Biochemist: How does an antibody grip a surface that is mostly loop and strand, where acidic side chains and lysines crowd around a few hydrophobic ones? Burying those charges costs hydration, so the binder has to offer something in return. Our target is a bacterial Rieske domain-containing protein.

The target sequence is: MIVPLCSKEDFTENSMLEIVHDGHSYLVAKVEDEFFVVDNMCSHEDSELILGCLKDKTIKCSLHGSYFDLETGEALNEPADEPIKAYKTFMKDNNICIEL

The starting antibody Fv is: VH: EVKLHQSGAELVNPGASVKISCKAPGYKFTKFYMEWVKQRPGHGLEWIGEIYTKYGKPNYNEKFKDKATFTADTSSNTAYMQLSSLTSDDSAVYYCAKTGFEYWGQGTTVTVSS VL: DIELTQSPSSMYASLGERVTITCKASQDVRNFLNWFQQKPGKSPKTLIYHTSNLKDGVPSRFSGSGSGQDYSLIISSLEFEDMGIYYCLQNLKDPYTFGGGTKLELK

The predicted pose of the binder on its target:
Amino acid sequence: MIVPLCSKEDFTENSMLEIVHDGHSYLVAKVEDEFFVVDNMCSHEDSELILGCLKDKTIKCSLHGSYFDLETGEALNEPADEPIKAYKTFMKDNNICIEL
Amino acid sequence: EVKLHQSGAELVNPGASVKISCKAPGYKFTKFYMEWVKQRPGHGLEWIGEIYTKYGKPNYNEKFKDKATFTADTSSNTAYMQLSSLTSDDSAVYYCAKTGFEYWGQGTTVTVSS
Amino acid sequence: DIELTQSPSSMYASLGERVTITCKASQDVRNFLNWFQQKPGKSPKTLIYHTSNLKDGVPSRFSGSGSGQDYSLIISSLEFEDMGIYYCLQNLKDPYTFGGGTKLELK
């Protein structure tokens, strides 16, 4: 199922948005000309990733500082040791979409 | 347990270049920021920059961007830092460290002679 | 660049003493503040990442605290093997920057 989450025009340079769809919170990130979608919850602890810090194509959790790769969802360092879910993203009519 | 192994000590002439290697475990090499750090007496620790090994994309501290060049070879699980146009100010111990500085290499001493 | 100022620059302490080392940032580092120990002739070792998270294998006598611009490393009861130089690092913003270090010596 293909879900449009938001417009590419909703972003400034290198920014993030939280998008809630069907009760599920997604983090949508713009890095240069690319877009990434992951679950908005850090896998280690109950912390929203929207509160974190973008670093290239990774996000650092605000609670423990672990990096997650935005393309794969994988944790790069301790204390996180489980990935977050990353979604296959694509553009349709200026909307950032995921396939569920 | 992750261990980073750096290349051995270097004694080099002014104006030359040196290339330092840092070998990392294979399973997660494409998930690394490899950090590079300089240490001299009286100057403490200085962040030179990093490379995200997945994309080969370096980020340099502006102070070092004309001095250091980072590369990564995923087939050998090795990151490299080349230092160019060496002067006595480049004599130091150089460290690599994994993402978030959670593990450090043993250091590589570079001595620039006259 | 974010400047980190460590205090004291050096200190003497007795075995069993509680030791506190401080790191003050020139701006809010949002808890992206880490602590390292370096013994003579050795590479730095991570003690604490992200203000208060103790790295696996580090003795529980080490702890970290702080927020905003003000951070501390605490050794609750000093042991002989704790001698060395301690550094803080902020990894919020490029360029990442280290504190000047705190040399801890046995009294």

Structural biologist: Every structure here, and every gain, loss or unchanged outcome, is a computed estimate rather than a measurement. Numbering runs sequentially along each chain. Each round edits the template, meaning the best design so far.

Biochemist: Is heavy p.Tyr33Thr/p.Tyr55Gly predicted to improve on the starting template?

Structural biologist: No, it is a large step backward. In the template, heavy Tyr33 in CDR-H1 lies against target Lys55, Tyr67 and Leu76, and hydrogen-bonds to Asp56 and the Lys55 backbone. Heavy Tyr55 in CDR-H2 rests on target Lys57 and hydrogen-bonds to Glu71. The variant has no reliable docking. Small replacements presumably cannot span those gaps, though either edit could be responsible.

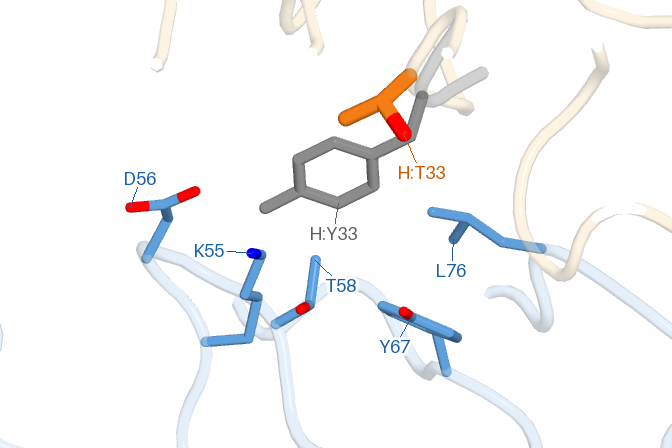
Heavy p.Tyr33Thr, overlaid on the template's pose, with the old side chain gray, the new one orange, and target Lys55, Asp56, Tyr67 and Leu76 blue. Here and below, any dashes link polar atoms that lie close in one sampled model; the description keeps to bonds found in a majority of the models.

Biochemist: What does light p.Lys93Ile/p.Tyr96Asp do to the modelled interaction?

Structural biologist: Nothing notable; it holds, and the template stays. In CDR-L3, position 93 makes no lasting target contact as either residue. Light Tyr96 hydrogen-bonds to target Lys55 and Tyr67, whereas aspartate engages neither. The bond from heavy Asn59 to target Asp56 also goes. Those bonds appear dispensable in this combination.

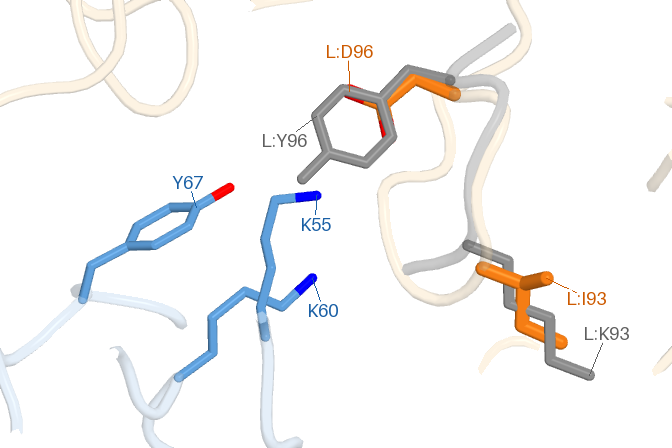
Light p.Lys93Ile/p.Tyr96Asp near target Lys55, Lys60 and Tyr67.

Biochemist: Suppose we introduce light p.Asp94Leu. Is binding predicted to drop?

Structural biologist: Yes, steeply. Light Asp94 in CDR-L3 forms a salt bridge with target Lys55, and with leucine the complex cannot be placed with confidence. Leucine is similar in size but uncharged, so the likely cost is leaving the lysine without one of its counter-charges.

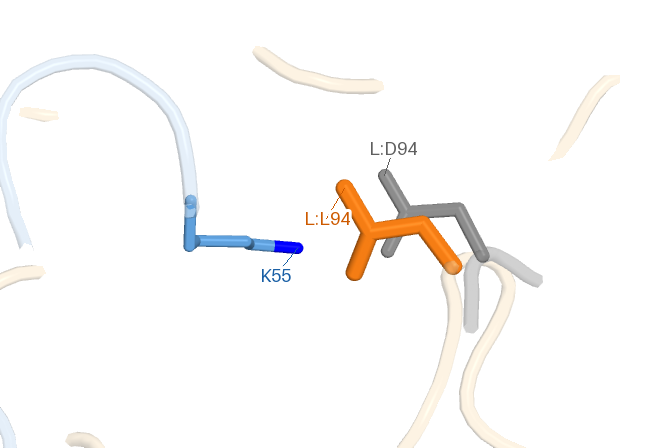
Light p.Asp94Leu, overlaid on the template's pose, beside target Lys55.

Biochemist: Does the heavy p.Tyr33Leu/p.Lys98Arg variant lose predicted affinity?

Structural biologist: Yes, a great deal, and no dependable pose emerges. Leucine keeps hydrophobic bulk at heavy 33 but lacks the tyrosine's flat ring and hydroxyl. Heavy Lys98 in CDR-H3 hydrogen-bonds to the backbone of target Leu76; arginine keeps the charge but changes the geometry. The two effects cannot be separated.

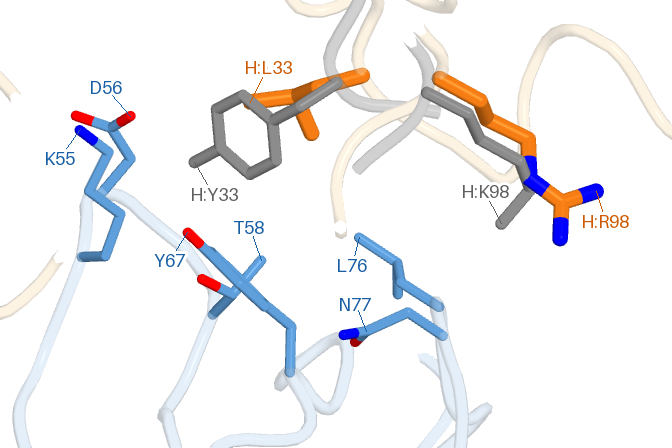
Heavy p.Tyr33Leu/p.Lys98Arg, overlaid on the template's pose, near target Lys55, Asp56, Tyr67 and Leu76.

Biochemist: Does heavy p.Tyr55Val with light p.Arg30Ser tend to improve or spoil computed binding?

Structural biologist: It spoils it badly, leaving the docking uncertain. Valine cannot supply the hydrogen bond from heavy 55 to target Glu71. Light Arg30 in CDR-L1 reaches the backbone of target Leu51, probably too far for serine. Either shortening could matter.

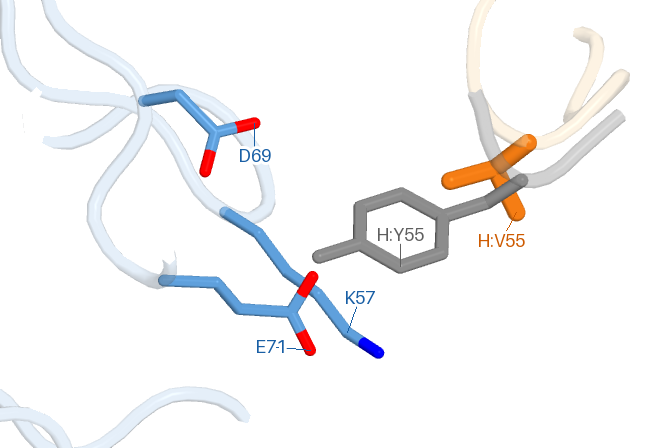
Heavy p.Tyr55Val near target Lys57, Asp69 and Glu71.

Biochemist: How does heavy p.Tyr55Arg alone change predicted affinity?

Structural biologist: It lowers it sharply, with no trustworthy pose. Arginine could in principle pair with target Glu71, but it would also put positive charge where the tyrosine ring lies against target Lys57. This isolated edit suggests that reach and hydrogen bonding are not enough without a neutral packing surface.

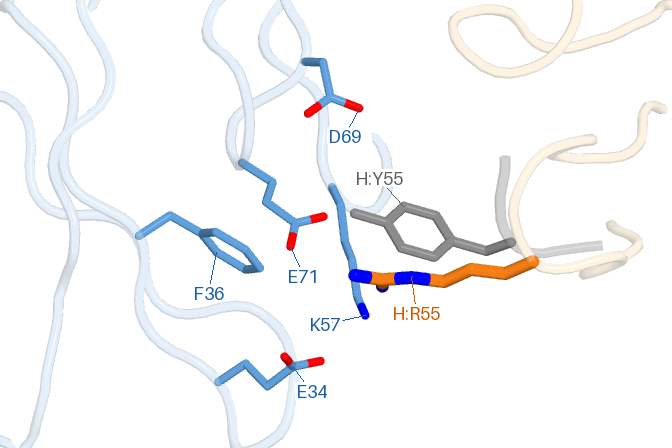
Heavy p.Tyr55Arg, overlaid on the template's pose, near target Lys57, Asp69 and Glu71.

Biochemist: Is heavy p.Gly100Ser with light p.Phe32Tyr a predicted improvement?

Structural biologist: No, it is roughly equal, so neither edit is kept. Heavy 100 in CDR-H3 only grazes target Tyr67 and Asn77, before and after. Light Phe32 in CDR-L1 sits against target Cys53 and Lys60; tyrosine preserves that and adds hydrogen bonds to both backbones. The new bonds may merely repay the cost of taking those groups out of water.

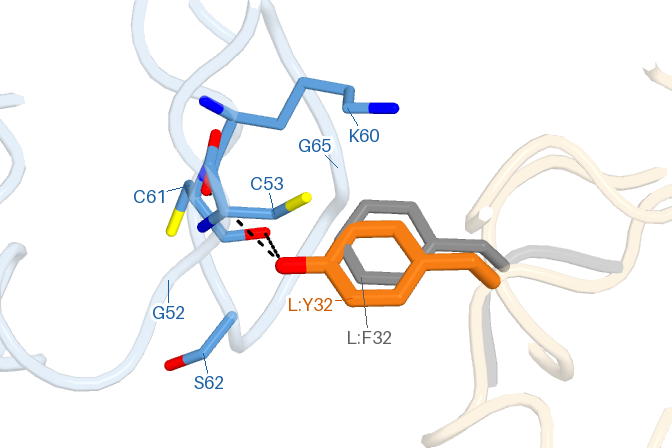
Light p.Phe32Tyr near target Gly52, Cys53 and Lys60.

Biochemist: What does light p.Phe32Asn do to the modelled interaction?

Structural biologist: It loosens it. Asparagine hydrogen-bonds to target Lys60, and light Asn91 gains a bond there too, but the ring's packing against Cys53 and Lys60 disappears. Heavy Asn59 also lets go of target Asp56. Polar bonds seem a poor substitute for the aromatic face.

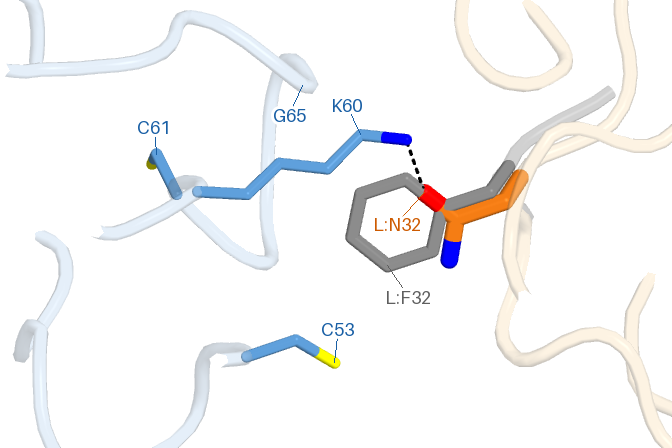
Light p.Phe32Asn near target Cys53, Lys60 and Cys61.

Biochemist: With heavy p.Pro58Thr/p.Glu102Gln, is binding predicted to drop?

Structural biologist: No, it is predicted to rise, and this becomes the template. Heavy Glu102 in CDR-H3 contacts target Asn77 and bonds to the Glu78 backbone, close to that residue's negative charge. Glutamine keeps the bond, removes the like-charge pairing and packs against Glu78 instead of Asn77. Heavy 58 in CDR-H2 has no persistent contact either way, though neighbouring heavy Lys57 now packs against target Asp56. Light Tyr49 loses its contact with target Glu78. This round cannot tell us which edit helps.

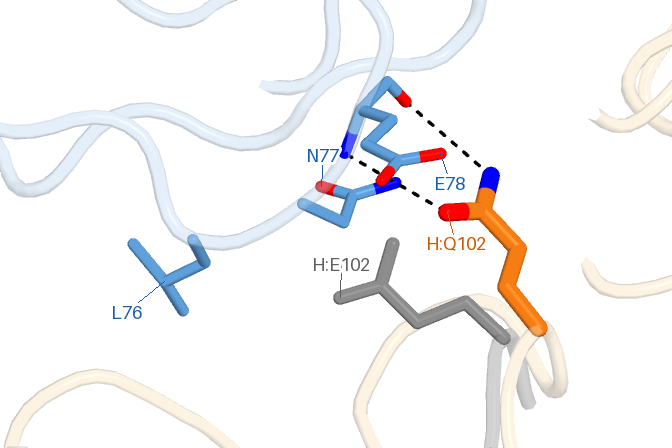
Heavy p.Glu102Gln near target Leu76, Asn77 and Glu78.

Biochemist: Does the light p.Asp94Tyr variant lose predicted affinity?

Structural biologist: Yes, heavily, and no convincing pose remains. Tyrosine can hydrogen-bond but cannot replace the salt bridge to target Lys55. Two quite different uncharged residues, each introduced alone, now point to the carboxylate as the important feature.

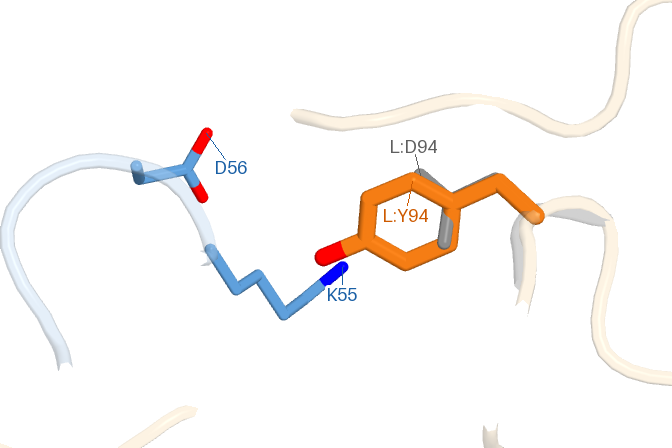
Light p.Asp94Tyr, overlaid on the template's pose, near target Lys55 and Asp56.

Biochemist: Does light p.Phe32Pro/p.Tyr96Trp improve or spoil computed binding?

Structural biologist: It spoils it severely, and the docking is unresolved. Proline removes the ring that covers target Cys53 and Lys60 and constrains the loop. Tryptophan adds bulk where light Tyr96 bonds to target Lys55 and Tyr67. Losing those bonds is tolerated in the earlier aspartate variant, so I suspect the proline or crowding by tryptophan.

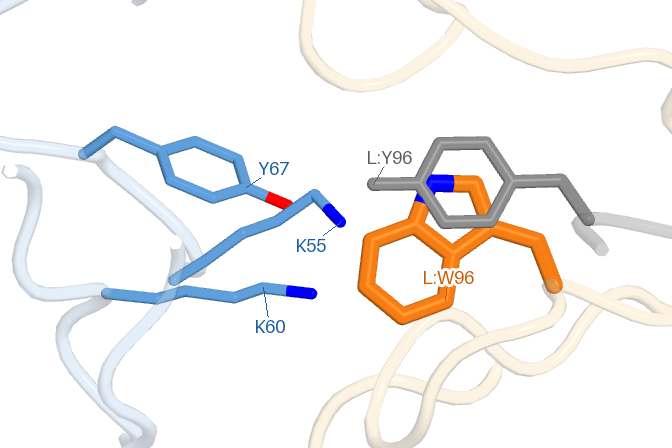
Light p.Tyr96Trp near target Lys55, Lys60 and Tyr67.

Biochemist: How does the reversal, heavy p.Gln102Glu, change predicted affinity?

Structural biologist: It leaves it about unchanged, and the template keeps glutamine. Glutamate retains the backbone bond to target Glu78 and restores both the Asn77 contact and the like-charge pairing. Light Tyr49 regains target Glu78, while light Leu92 loses a backbone bond to target Lys60. Charge relief is therefore a weak explanation for the earlier gain. Heavy Thr58 may contribute through loop shape, but its contacts do not show how.

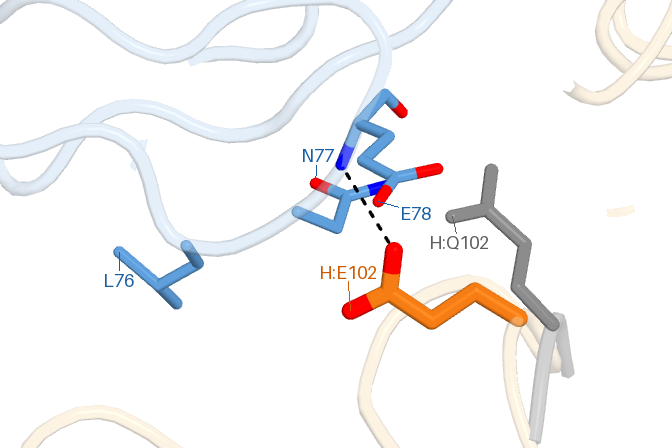
Heavy p.Gln102Glu near target Leu76, Asn77 and Glu78.

Biochemist: Is heavy p.Tyr33Gln with light p.Arg30Thr predicted to improve on the template?

Structural biologist: No, it falls far behind. Glutamine still touches target Tyr67 and Leu76, but loses the tyrosine's packing on Lys55 and its bond to Asp56. Threonine gives up light Arg30's hold on the target Leu51 backbone. Heavy Lys28 gains a salt bridge to target Glu74, and light Asn91 a bond to target Tyr67, apparently without making up the loss. Neither edit can be blamed alone.

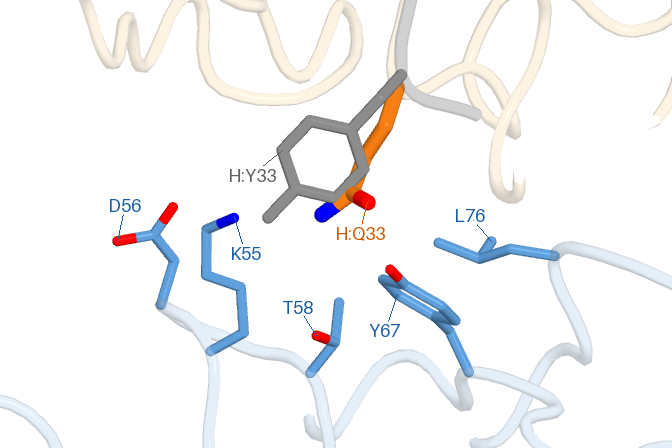
Heavy p.Tyr33Gln near target Lys55, Asp56, Tyr67 and Leu76.

Biochemist: What does heavy p.Phe32Trp with light p.Phe32Ile do to the modelled interaction?

Structural biologist: It loosens it greatly, with no secure placement. Heavy Phe32 in CDR-H1 only brushes target Leu76, and tryptophan might disturb its loop. Light Ile32 stays hydrophobic but presents a branched shape where a flat ring meets target Cys53 and Lys60. That fits a preference for an aromatic there without proving it.

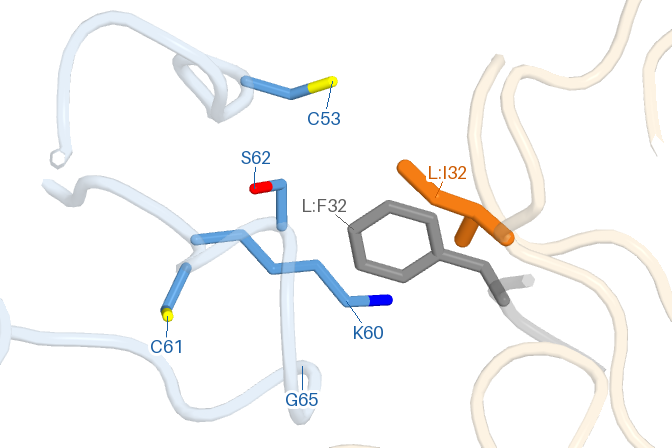
Light p.Phe32Ile near target Cys53, Lys60 and Cys61.

Biochemist: Suppose we make heavy p.Lys31Asn. Is binding predicted to drop?

Structural biologist: No, it rises in the prediction, and the edit joins the template. Heavy Lys31 in CDR-H1 packs against target Glu74 and forms a salt bridge with it. Asparagine keeps the packing and makes a hydrogen bond instead. A shorter side chain may be cheaper to immobilize and dehydrate than lysine, so a salt bridge need not be the best option.

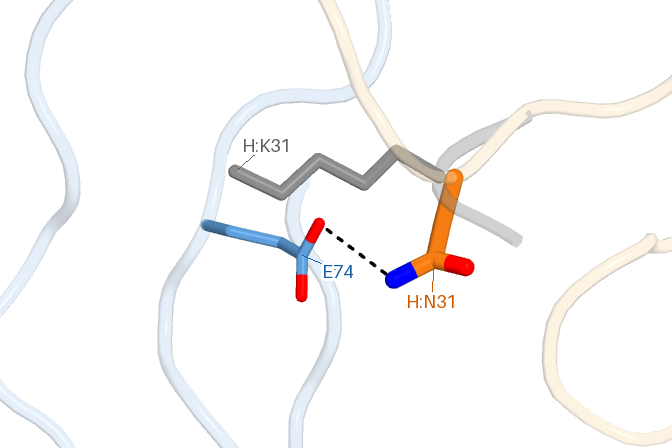
Heavy p.Lys31Asn beside target Glu74.

Biochemist: Does the heavy p.Tyr55Leu/p.Gly100Pro variant lose predicted affinity?

Structural biologist: Yes, by a wide margin, and its pose is unreliable. Leucine might cover target Lys57 but cannot bond to Glu71. Heavy Gly100 makes only glancing contact with target Tyr67 and Asn77, yet proline could distort CDR-H3. Both are plausible causes.

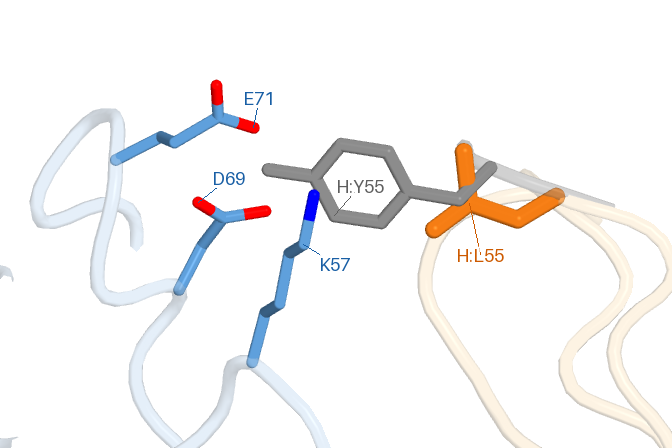
Heavy p.Tyr55Leu near target Lys57, Asp69 and Glu71.

Biochemist: Which design comes out best overall?

Structural biologist: The one carrying heavy p.Lys31Asn/p.Pro58Thr/p.Glu102Gln, with the light chain unchanged. It is predicted to be far better than the start, with a confident interface. In that model, heavy Lys28 also forms a salt bridge with target Glu78, and heavy Phe29 lies along target Ala75 to Glu78.

Its sequence is: VH: EVKLHQSGAELVNPGASVKISCKAPGYKFTNFYMEWVKQRPGHGLEWIGEIYTKYGKTNYNEKFKDKATFTADTSSNTAYMQLSSLTSDDSAVYYCAKTGFQYWGQGTTVTVSS VL: DIELTQSPSSMYASLGERVTITCKASQDVRNFLNWFQQKPGKSPKTLIYHTSNLKDGVPSRFSGSGSGQDYSLIISSLEFEDMGIYYCLQNLKDPYTFGGGTKLELK

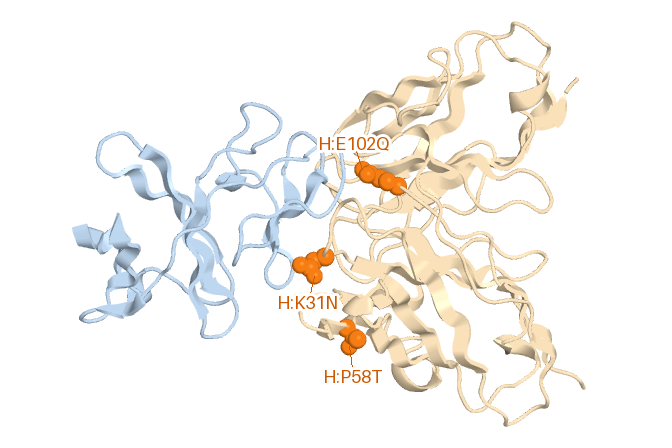
The final complex, with the target pale blue, the binder pale orange, and side chains that differ from the start as orange spheres.

Biochemist: So what does this target want from a binder?

Structural biologist: The predictions favor aromatic rings against its lysines, backed by well-placed polar groups. Single edits support an acid at light 94 for target Lys55, tyrosine at heavy 55 for target Lys57 and Glu71, and an aromatic at light 32 over target Cys53 and Lys60. Tyrosine at heavy 33, spanning target Lys55, Asp56, Tyr67 and Leu76, and arginine at light 30 also look worth keeping, though that evidence comes only from paired edits.

Opposite target Glu74, the models prefer asparagine to lysine at heavy 31. Heavy 102 accepts glutamine or glutamate alongside threonine at heavy 58, and light 93 and 96 show some tolerance. The predictions argue against neutralizing light Asp94, putting positive charge at heavy 55, or trading the contacting rings at heavy 33, heavy 55 and light 32 for smaller side chains, even ones that offer a hydrogen bond.